User: How does a small helical binder grip a site where acidic side chains sit among greasy ones and exposed strand backbone? The target is a DUF6575 domain-containing protein from a Dehalococcoidia bacterium, and the binder is an 80-residue minibinder.

Target: MMPVIHGKELPAPLWDDLTLDVVLEYYDGPRLLLQKSSSGQMYLAWWSHEDGPVERWIYLPVSRPRLEEILSGEVASLEALDRPESGHIYLVDIDTKSDSIIRTVRTESSAISDSFKPMPGARLRLPMPPEIDDARTEKPTGRSVPTVSTRPTRESTGRISAS

Starting binder: SEREREIKEFERFLKFLIKQLRRAIRRGVKRGKDPEEAEELFEEFAEEMLELFEEYEETLDEELYMEAQIVFLRYQKEVN

Co-folded model of the target and the binder:
């Protein structure tokens, strides 16, 4: 049974507007994503929980400087969620069978049980993805391409305590 | 075996990217993209994913995760 969320339910179009920039962590399925809206707003998305075919994801709007702080580990993942730059985070429930959004809730970290968030003090250590805004440049710089984590460390997943 | 598990995990990753491209195609068609052209792009993408899968089966090269994402980004922009 999916835990009830307290917050303002939004129309589902937020999820439909987002494009996938990169899968930052992948361990038995995607765990951390970077996505971007049509307006260029970036979001970090953490896999939080599943119950049957329903997955819950935590979305954090981020500026590029904040993204750098989070990926480098300068700011802990939970700290970023507790003090979002925009003042809000979002929970998105997705039915994985129909690939459709069930609900989007604008909320705050305190409304989410600790077992469904990154561990306190857990820090990422991931390279910054390359700039993707202009794919027509077509010349990747090479060595700065983001790395997909296929083997979680306790600190990099932020959810290790649950399993 | 560990090799079989790694190959399965890569296969799941490619299937995830395929699903993400389907989402991008649905958005593009909703915005007026030609459905037949979008299907052709999807088929081309699926062929590239199969090629990467076969290469991963032979090499277990972890850099193929990144290569798959680069290919995905190219197709996502094409259908957007």
């Amino acid at each position: 049974m999916m835990p009830v969320i307290h917050g303002k339910e939004l129309p589902a179009p937020l999820w439909d507007d987002l494009t996938l920039d990169v899968v930052l962590e992948y361990y038995d399925g995607p765990r951390l994503l970077l996505q971007k809206s049509s307006s260029g707003q970036m979001y970090l998305a953490w896999w939080s929980h599943e119950d049957g075919p329903v997955e819950r994801w935590i979305y954090l709007p981020v500026s590029r400087p904040r993204l750098e702080e989070i990926l480098s580990g300068e700011v802990a993942s939970l700290e970023a969620l507790d003090r979002p730059e925009s003042g809000h985070i979002y929970l998105v429930d997705i039915d994985t069978k129909s690939d459709s959004i069930i609900r989007t809730v604008r909320t705050e970290s305190s409304a989410i049980s600790d077992s469904f968030k990154p561990m306190p003090g857990a820090r990422l250590r991931l390279p910054m993805p390359p700039e993707i805004d202009d794919a027509r440049t077509e010349k990747p710089t090479g060595r700065s391409v983001p790395t997909v984590s296929t083997r979680p460390t306790r600190e990099s997943t932020g959810r290790i305590s649950a399993s | 075996s560990e090799r079989e598990r790694e190959i399965k995990e890569f296969e799941r990753f490619l299937k995830f990217l395929i699903k993400q491209l389907r989402r991008a195609i649905r958005r593009g068609v909703k915005r007026g993209k030609d459905p037949e052209e979008a299907e052709e792009l999807f088929e081309e993408f699926a062929e590239e994913m199969l090629e990467l899968f076969e290469e991963y089966e032979e090499t277990l090269d972890e850099e193929l995760y990144m290569e798959a994402q680069i290919v995905f980004l190219r197709y996502q922009k094409e259908v957007n």

Expert: It has to cover the greasy surface without leaving charges or backbone groups buried and unpaired. The starting design approaches with its first and third helices. All structures and binding changes here are computed from modelled interfaces, not measured.

User: What affinity change is expected with lysine in place of both Arg26 and Glu78 on the binder?

Expert: None to speak of. On the first helix, Arg26 forms a salt bridge with target Asp99, whereas lysine only grazes target Ser98. Position 78, on the third helix, has no steady contact either way. That bridge seems dispensable, and the start remains the running best.

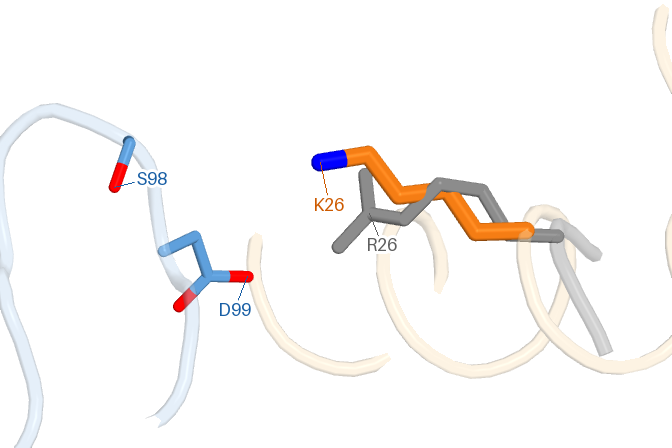
Lysine in place of Arg26 near target Ser98 and Asp99, with the old side chain gray, the new orange and target residues blue. Here and below, any dashes link polar atoms that lie close in one sampled model; only those that persist from model to model count as bonds in the text.

User: Claim: with aspartate in place of Glu2, the variant and the running best bind about equally. True or false?

Expert: True, as predicted. Neither acid, at the start of the first helix, holds on to the target. Binder Lys19 loses its contact with target Asp99 at no apparent cost. The edit is not kept.

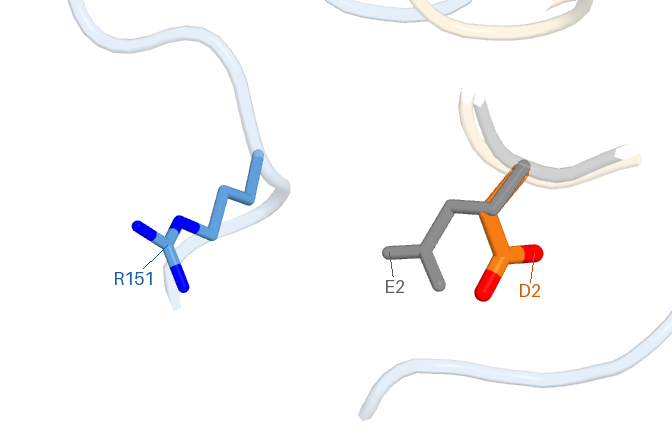
Aspartate in place of Glu2, with target Arg151.

User: What is the expected outcome of leucine in place of Arg12 plus glutamate in place of Gln69?

Expert: Likely impaired binding, with no reliable pose, so both are discarded. Arg12 normally pairs with target Asp28, while Gln69 rests on target Val22 and Val23 and hydrogen-bonds to the Val23 backbone. Losing a salt bridge could hurt, as could putting an acid against those valines.

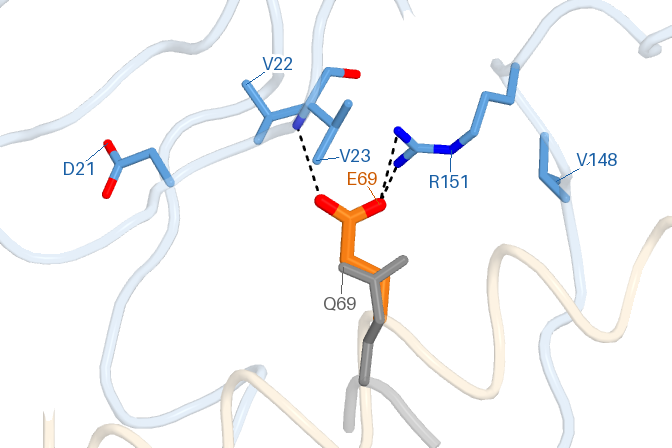
Glutamate in place of Gln69, with target Asp21, Val22 and Val23.

User: Does proline in place of Arg23 improve or worsen binding?

Expert: Neither; the prediction looks neutral, although proline usually disturbs a helix. The binder shifts, and positions 23 and 26 both lose their bridges to target Asp99. Binder Lys19 forms one instead, perhaps compensating. The running best is unchanged.

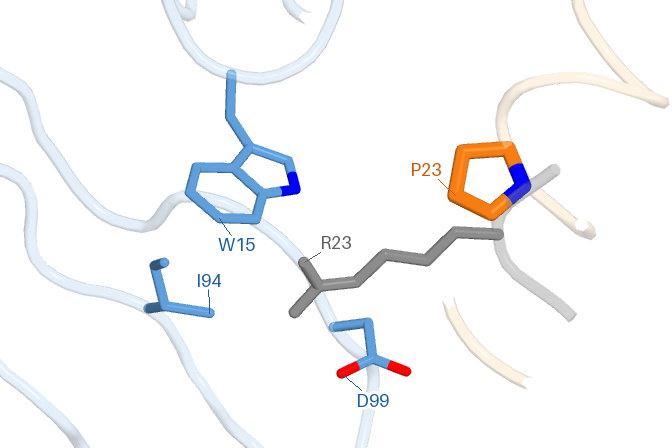
Proline in place of Arg23, with target Trp15, Ile94 and Asp99.

User: I'm tempted to drop arginine in place of Gln69 with tyrosine in place of Leu73. Would I miss a better binder?

Expert: No, it is predicted to bind about the same, so neither carries forward. In a shifted pose, Arg69 trades the backbone bond to target Val23 for a salt bridge with target Glu131. Tyr73 leaves target Asp21 and Ile132 for Leu20, Glu131 and Asp134. Gains and losses seem to cancel.

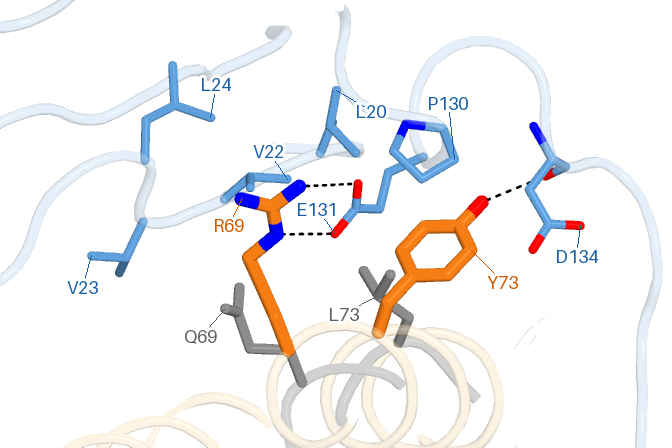
Arginine in place of Gln69 and tyrosine in place of Leu73, with target Leu20, Val22, Glu131 and Asp134.

User: Does asparagine in place of Glu62 impair binding?

Expert: No, predicted binding is left intact. Neither residue makes steady contact, and binder Met66 slips off target Thr147 without evident penalty. The edit is set aside.

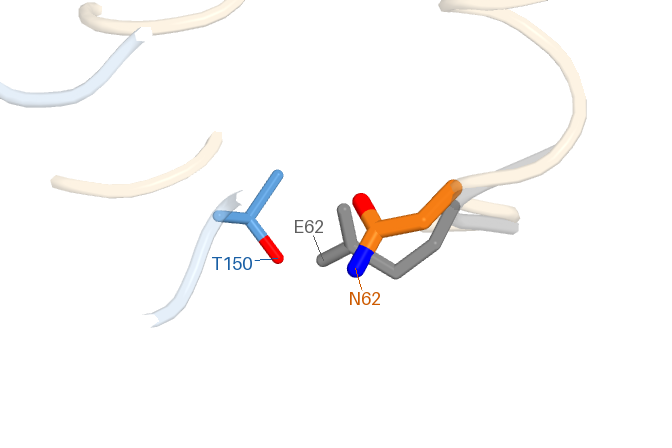
Asparagine in place of Glu62, with target Thr150.

User: How should affinity change with methionine in place of Lys77?

Expert: Hardly at all, in the model. Lys77, late in the third helix, only brushes target residues 132 to 134. Methionine leans on target Arg136, but binder Met66 again leaves target Thr147. Lysine stays.

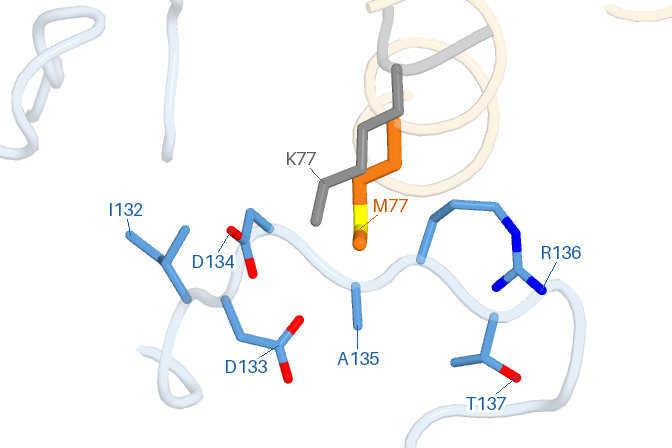
Methionine in place of Lys77, with the target loop from Ile132 to Thr137.

User: True or false: histidine in place of Arg27 with tyrosine in place of Lys30 matches the running best.

Expert: False; predicted binding is worse, with no trustworthy pose, and the pair is rejected. Arg27 only skims target Asp16, Leu18 and Thr19, and Lys30 has no steady partner, so contacts explain little. Removing two positive charges near an acidic patch may be the cost.

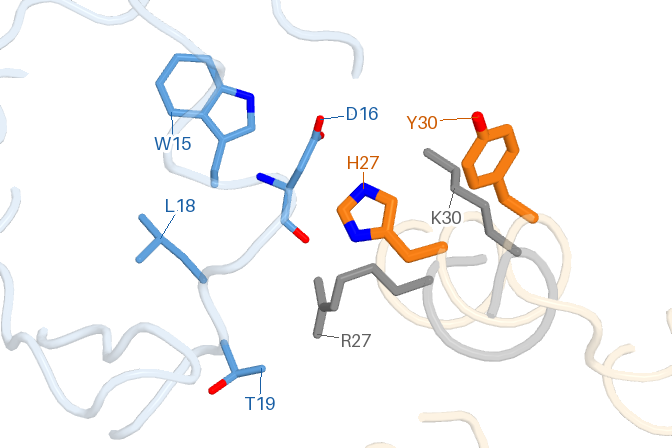
Histidine in place of Arg27 and tyrosine in place of Lys30, with target Trp15, Asp16, Leu18 and Thr19.

User: What is expected of lysine in place of Arg23 together with glutamine in place of Glu62?

Expert: Likely improved binding, making this the running best. Lys23 keeps the bridge to target Asp99 and also lies against it, while Gln62 stays free. The pose shifts, bringing binder Arg74 onto target Ala135. Neither edit can take sole credit, especially as proline at 23 and asparagine at 62 each look neutral.

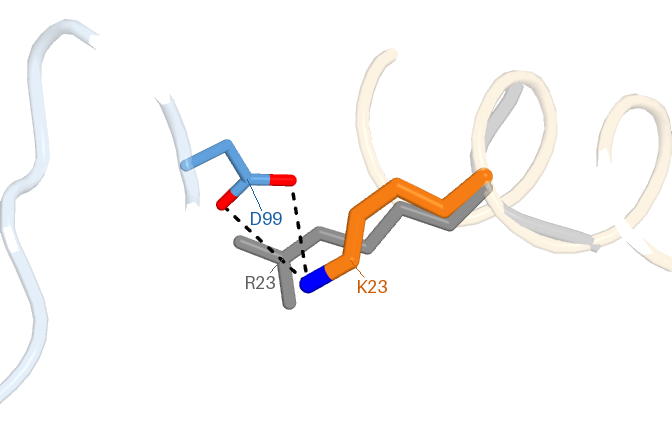
Lysine in place of Arg23 beside target Asp99, with the old binder laid onto the new pose.

User: Does leucine in place of Glu9, with glutamine in place of Lys19, help or harm binding?

Expert: It greatly worsens predicted binding and leaves no dependable pose, so neither is kept. Glu9 lies against target Tyr26 and hydrogen-bonds to the backbone of target Asp28, which leucine's side chain cannot do. Lys19's positive charge beside target Asp99 also goes, so the blame may be shared.

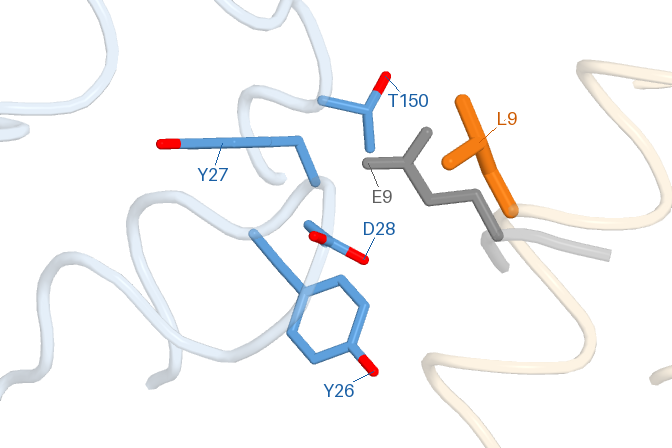
Leucine in place of Glu9, with target Tyr26, Tyr27 and Asp28.

User: Would skipping arginine in place of Leu73 mean missing a better binder?

Expert: Yes, keep it; it is predicted to bind better and becomes the running best. Leucine merely rests against target Asp21. With the pose adjusted, arginine forms a salt bridge there and also reaches target Pro130, bonding to its backbone. Giving that acid a charged partner plausibly explains the gain.

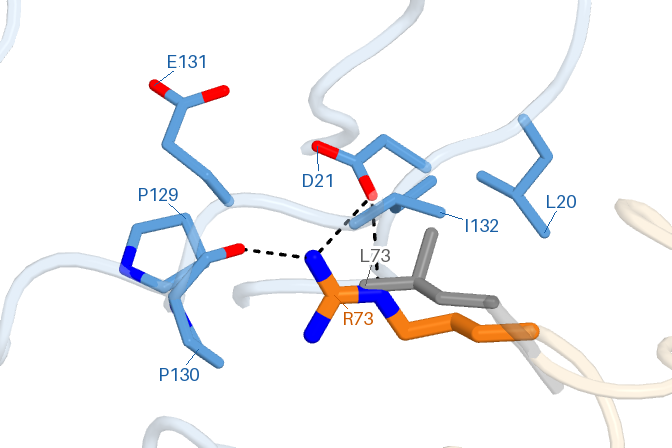
Arginine in place of Leu73, with target Asp21 and Pro130.

User: Does histidine in place of Phe16, plus methionine in place of Arg73, impair binding?

Expert: Yes, severely in the prediction, with no convincing pose, so both are dropped. Phe16 covers target Val23 and Pro30, a greasy spot likely ill suited to the more polar histidine. Methionine cannot supply arginine's salt bridge or hydrogen bond.

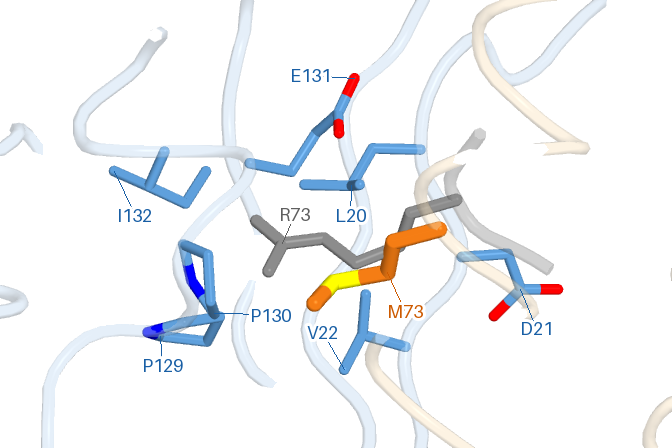
Methionine in place of Arg73, with target Asp21, Pro130 and Ile132.

User: What affinity change is expected from tyrosine in place of Phe13 and alanine in place of Glu63?

Expert: Essentially none, so neither is adopted. Despite a shifted pose, tyrosine keeps phenylalanine's contacts with target Val23 and Tyr26, including the bond from the binder's backbone to Tyr26. Alanine gives up only a faint touch on target Arg143.

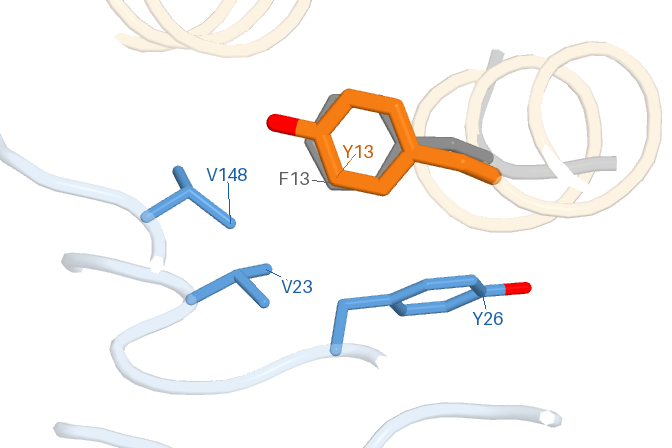
Tyrosine in place of Phe13, with target Val23, Tyr26 and Val148.

User: Claim: valine in place of Phe13 with serine in place of Met66 binds about as well as the running best. True?

Expert: False; it is predicted to bind far worse and is discarded. Valine still touches target Tyr26 but loses the hydrogen bond and target Val23. Serine abandons target Val145, Pro146 and Thr147, barely reaching Ser149. The binder shifts, and its Glu9 loses hold. Shrinking both side chains probably leaves too little support.

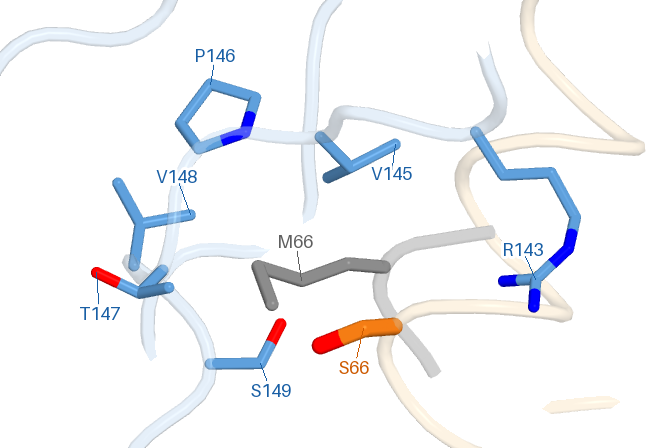
Serine in place of Met66, with the target loop from Arg143 to Ser149.

User: How is tryptophan in place of Glu9 expected to compare with the running best?

Expert: Binding is likely impaired, so glutamate stays. Tryptophan rests on target Asp28 but gives up the bond to its backbone and the contact with target Tyr26. This lone edit suggests that bulk cannot replace a well-placed hydrogen-bond acceptor here.

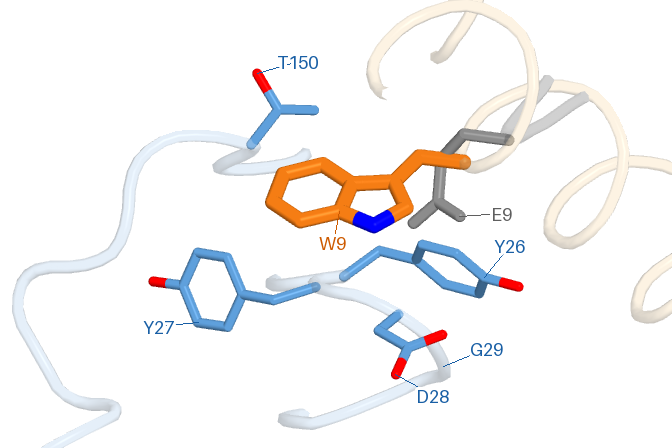
Tryptophan in place of Glu9, with target Tyr26, Asp28 and Gly29.

User: Does tyrosine in place of Phe72 improve or worsen binding?

Expert: It improves predicted binding, giving a new running best. The ring stays on target Leu20 and gains a hydrogen bond to that residue's backbone, presumably through its hydroxyl, while binder Gln76 loses its own bond there. Binder Lys19 also bridges to target Asp99, and binder Lys77 bonds to the backbone of target Ile132, so the benefit may be distributed.

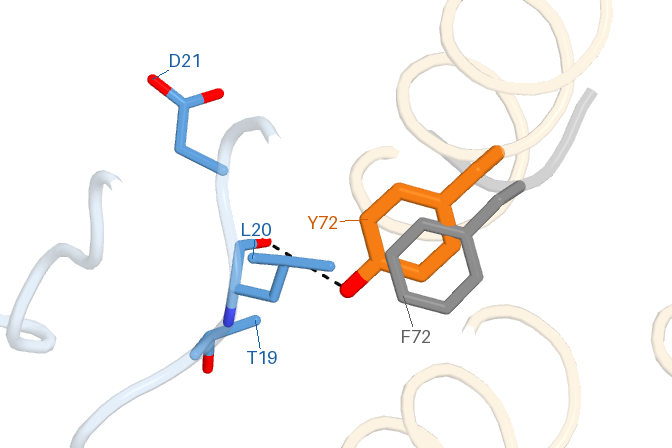
Tyrosine in place of Phe72, with target Thr19, Leu20 and Asp21.

User: Would I lose a better binder by dropping threonine in place of Glu9 with methionine in place of Arg73?

Expert: No, drop it; predicted binding declines. Threonine touches target Tyr26 but misses the Asp28 backbone. Methionine lies on target Pro130 and Ile132 without the bridge to Asp21 or the backbone bond. Both keep some packing yet lose polar links, which probably accounts for the decline.

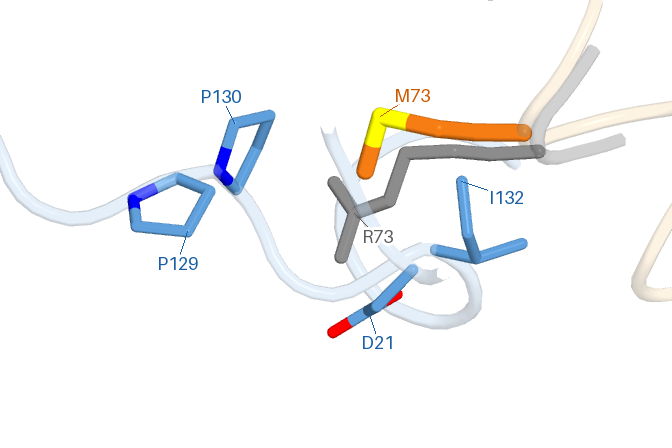
Methionine in place of Arg73, with target Asp21, Pro129, Pro130 and Ile132.

User: Is binding impaired by asparagine in place of Met66 with lysine in place of Glu78?

Expert: No, it is predicted to improve, and both edits carry forward. Asparagine exchanges methionine's packing on target Val145 and Thr147 for a hydrogen bond to the backbone of target Val148, which serine here does not make. Lys78 has no steady contact but could complement the target's acidity, so the credit is unresolved.

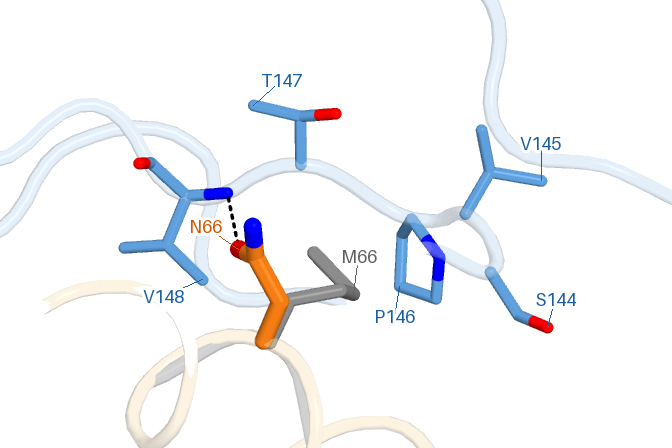
Asparagine in place of Met66, with the target loop from Ser144 to Val148.

User: Which design is best overall, and what does this target want?

Expert: That last variant, predicted to bind far better than the start through a confidently modelled interface. It carries Lys23, Gln62, Asn66, Tyr72, Arg73 and Lys78.

Final binder: SEREREIKEFERFLKFLIKQLRKAIRRGVKRGKDPEEAEELFEEFAEEMLELFEEYEETLDQELYNEAQIVYRRYQKKVN

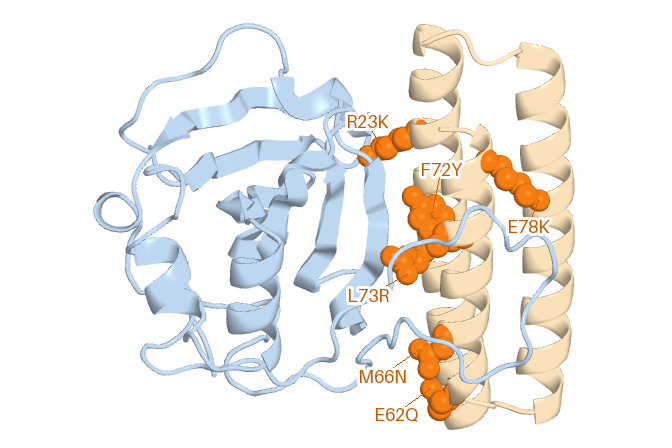
The final complex, with the target pale blue, the binder pale orange and side chains differing from the start as orange spheres.

The predictions favor a greasy center flanked by polar links. On the binder's first helix, they favor aromatic rings at 13 and 16 over target Val23, and glutamate at 9 for the target's Asp28 backbone. Positive side chains meet the target's acids: Arg12 with Asp28, Lys23 with Asp99, and Arg27 and Arg31 beside Asp16 and Asp17.

On the third helix, they favor side chains that bond to target backbone: Asn66 to Val148, Gln69 to Val23, Tyr72 to Leu20, and Arg73 to Pro130 while it bridges to Asp21. Tyr72 and Arg73 have the clearest support, each coming from a single edit.

The predictions argue against replacing Glu9 and, less certainly because the evidence comes from paired edits, against removing the charge at 73, shrinking the ring at 13, making 16 more polar, putting an acid at 69, or stripping positive charge from 12, 27 and 30.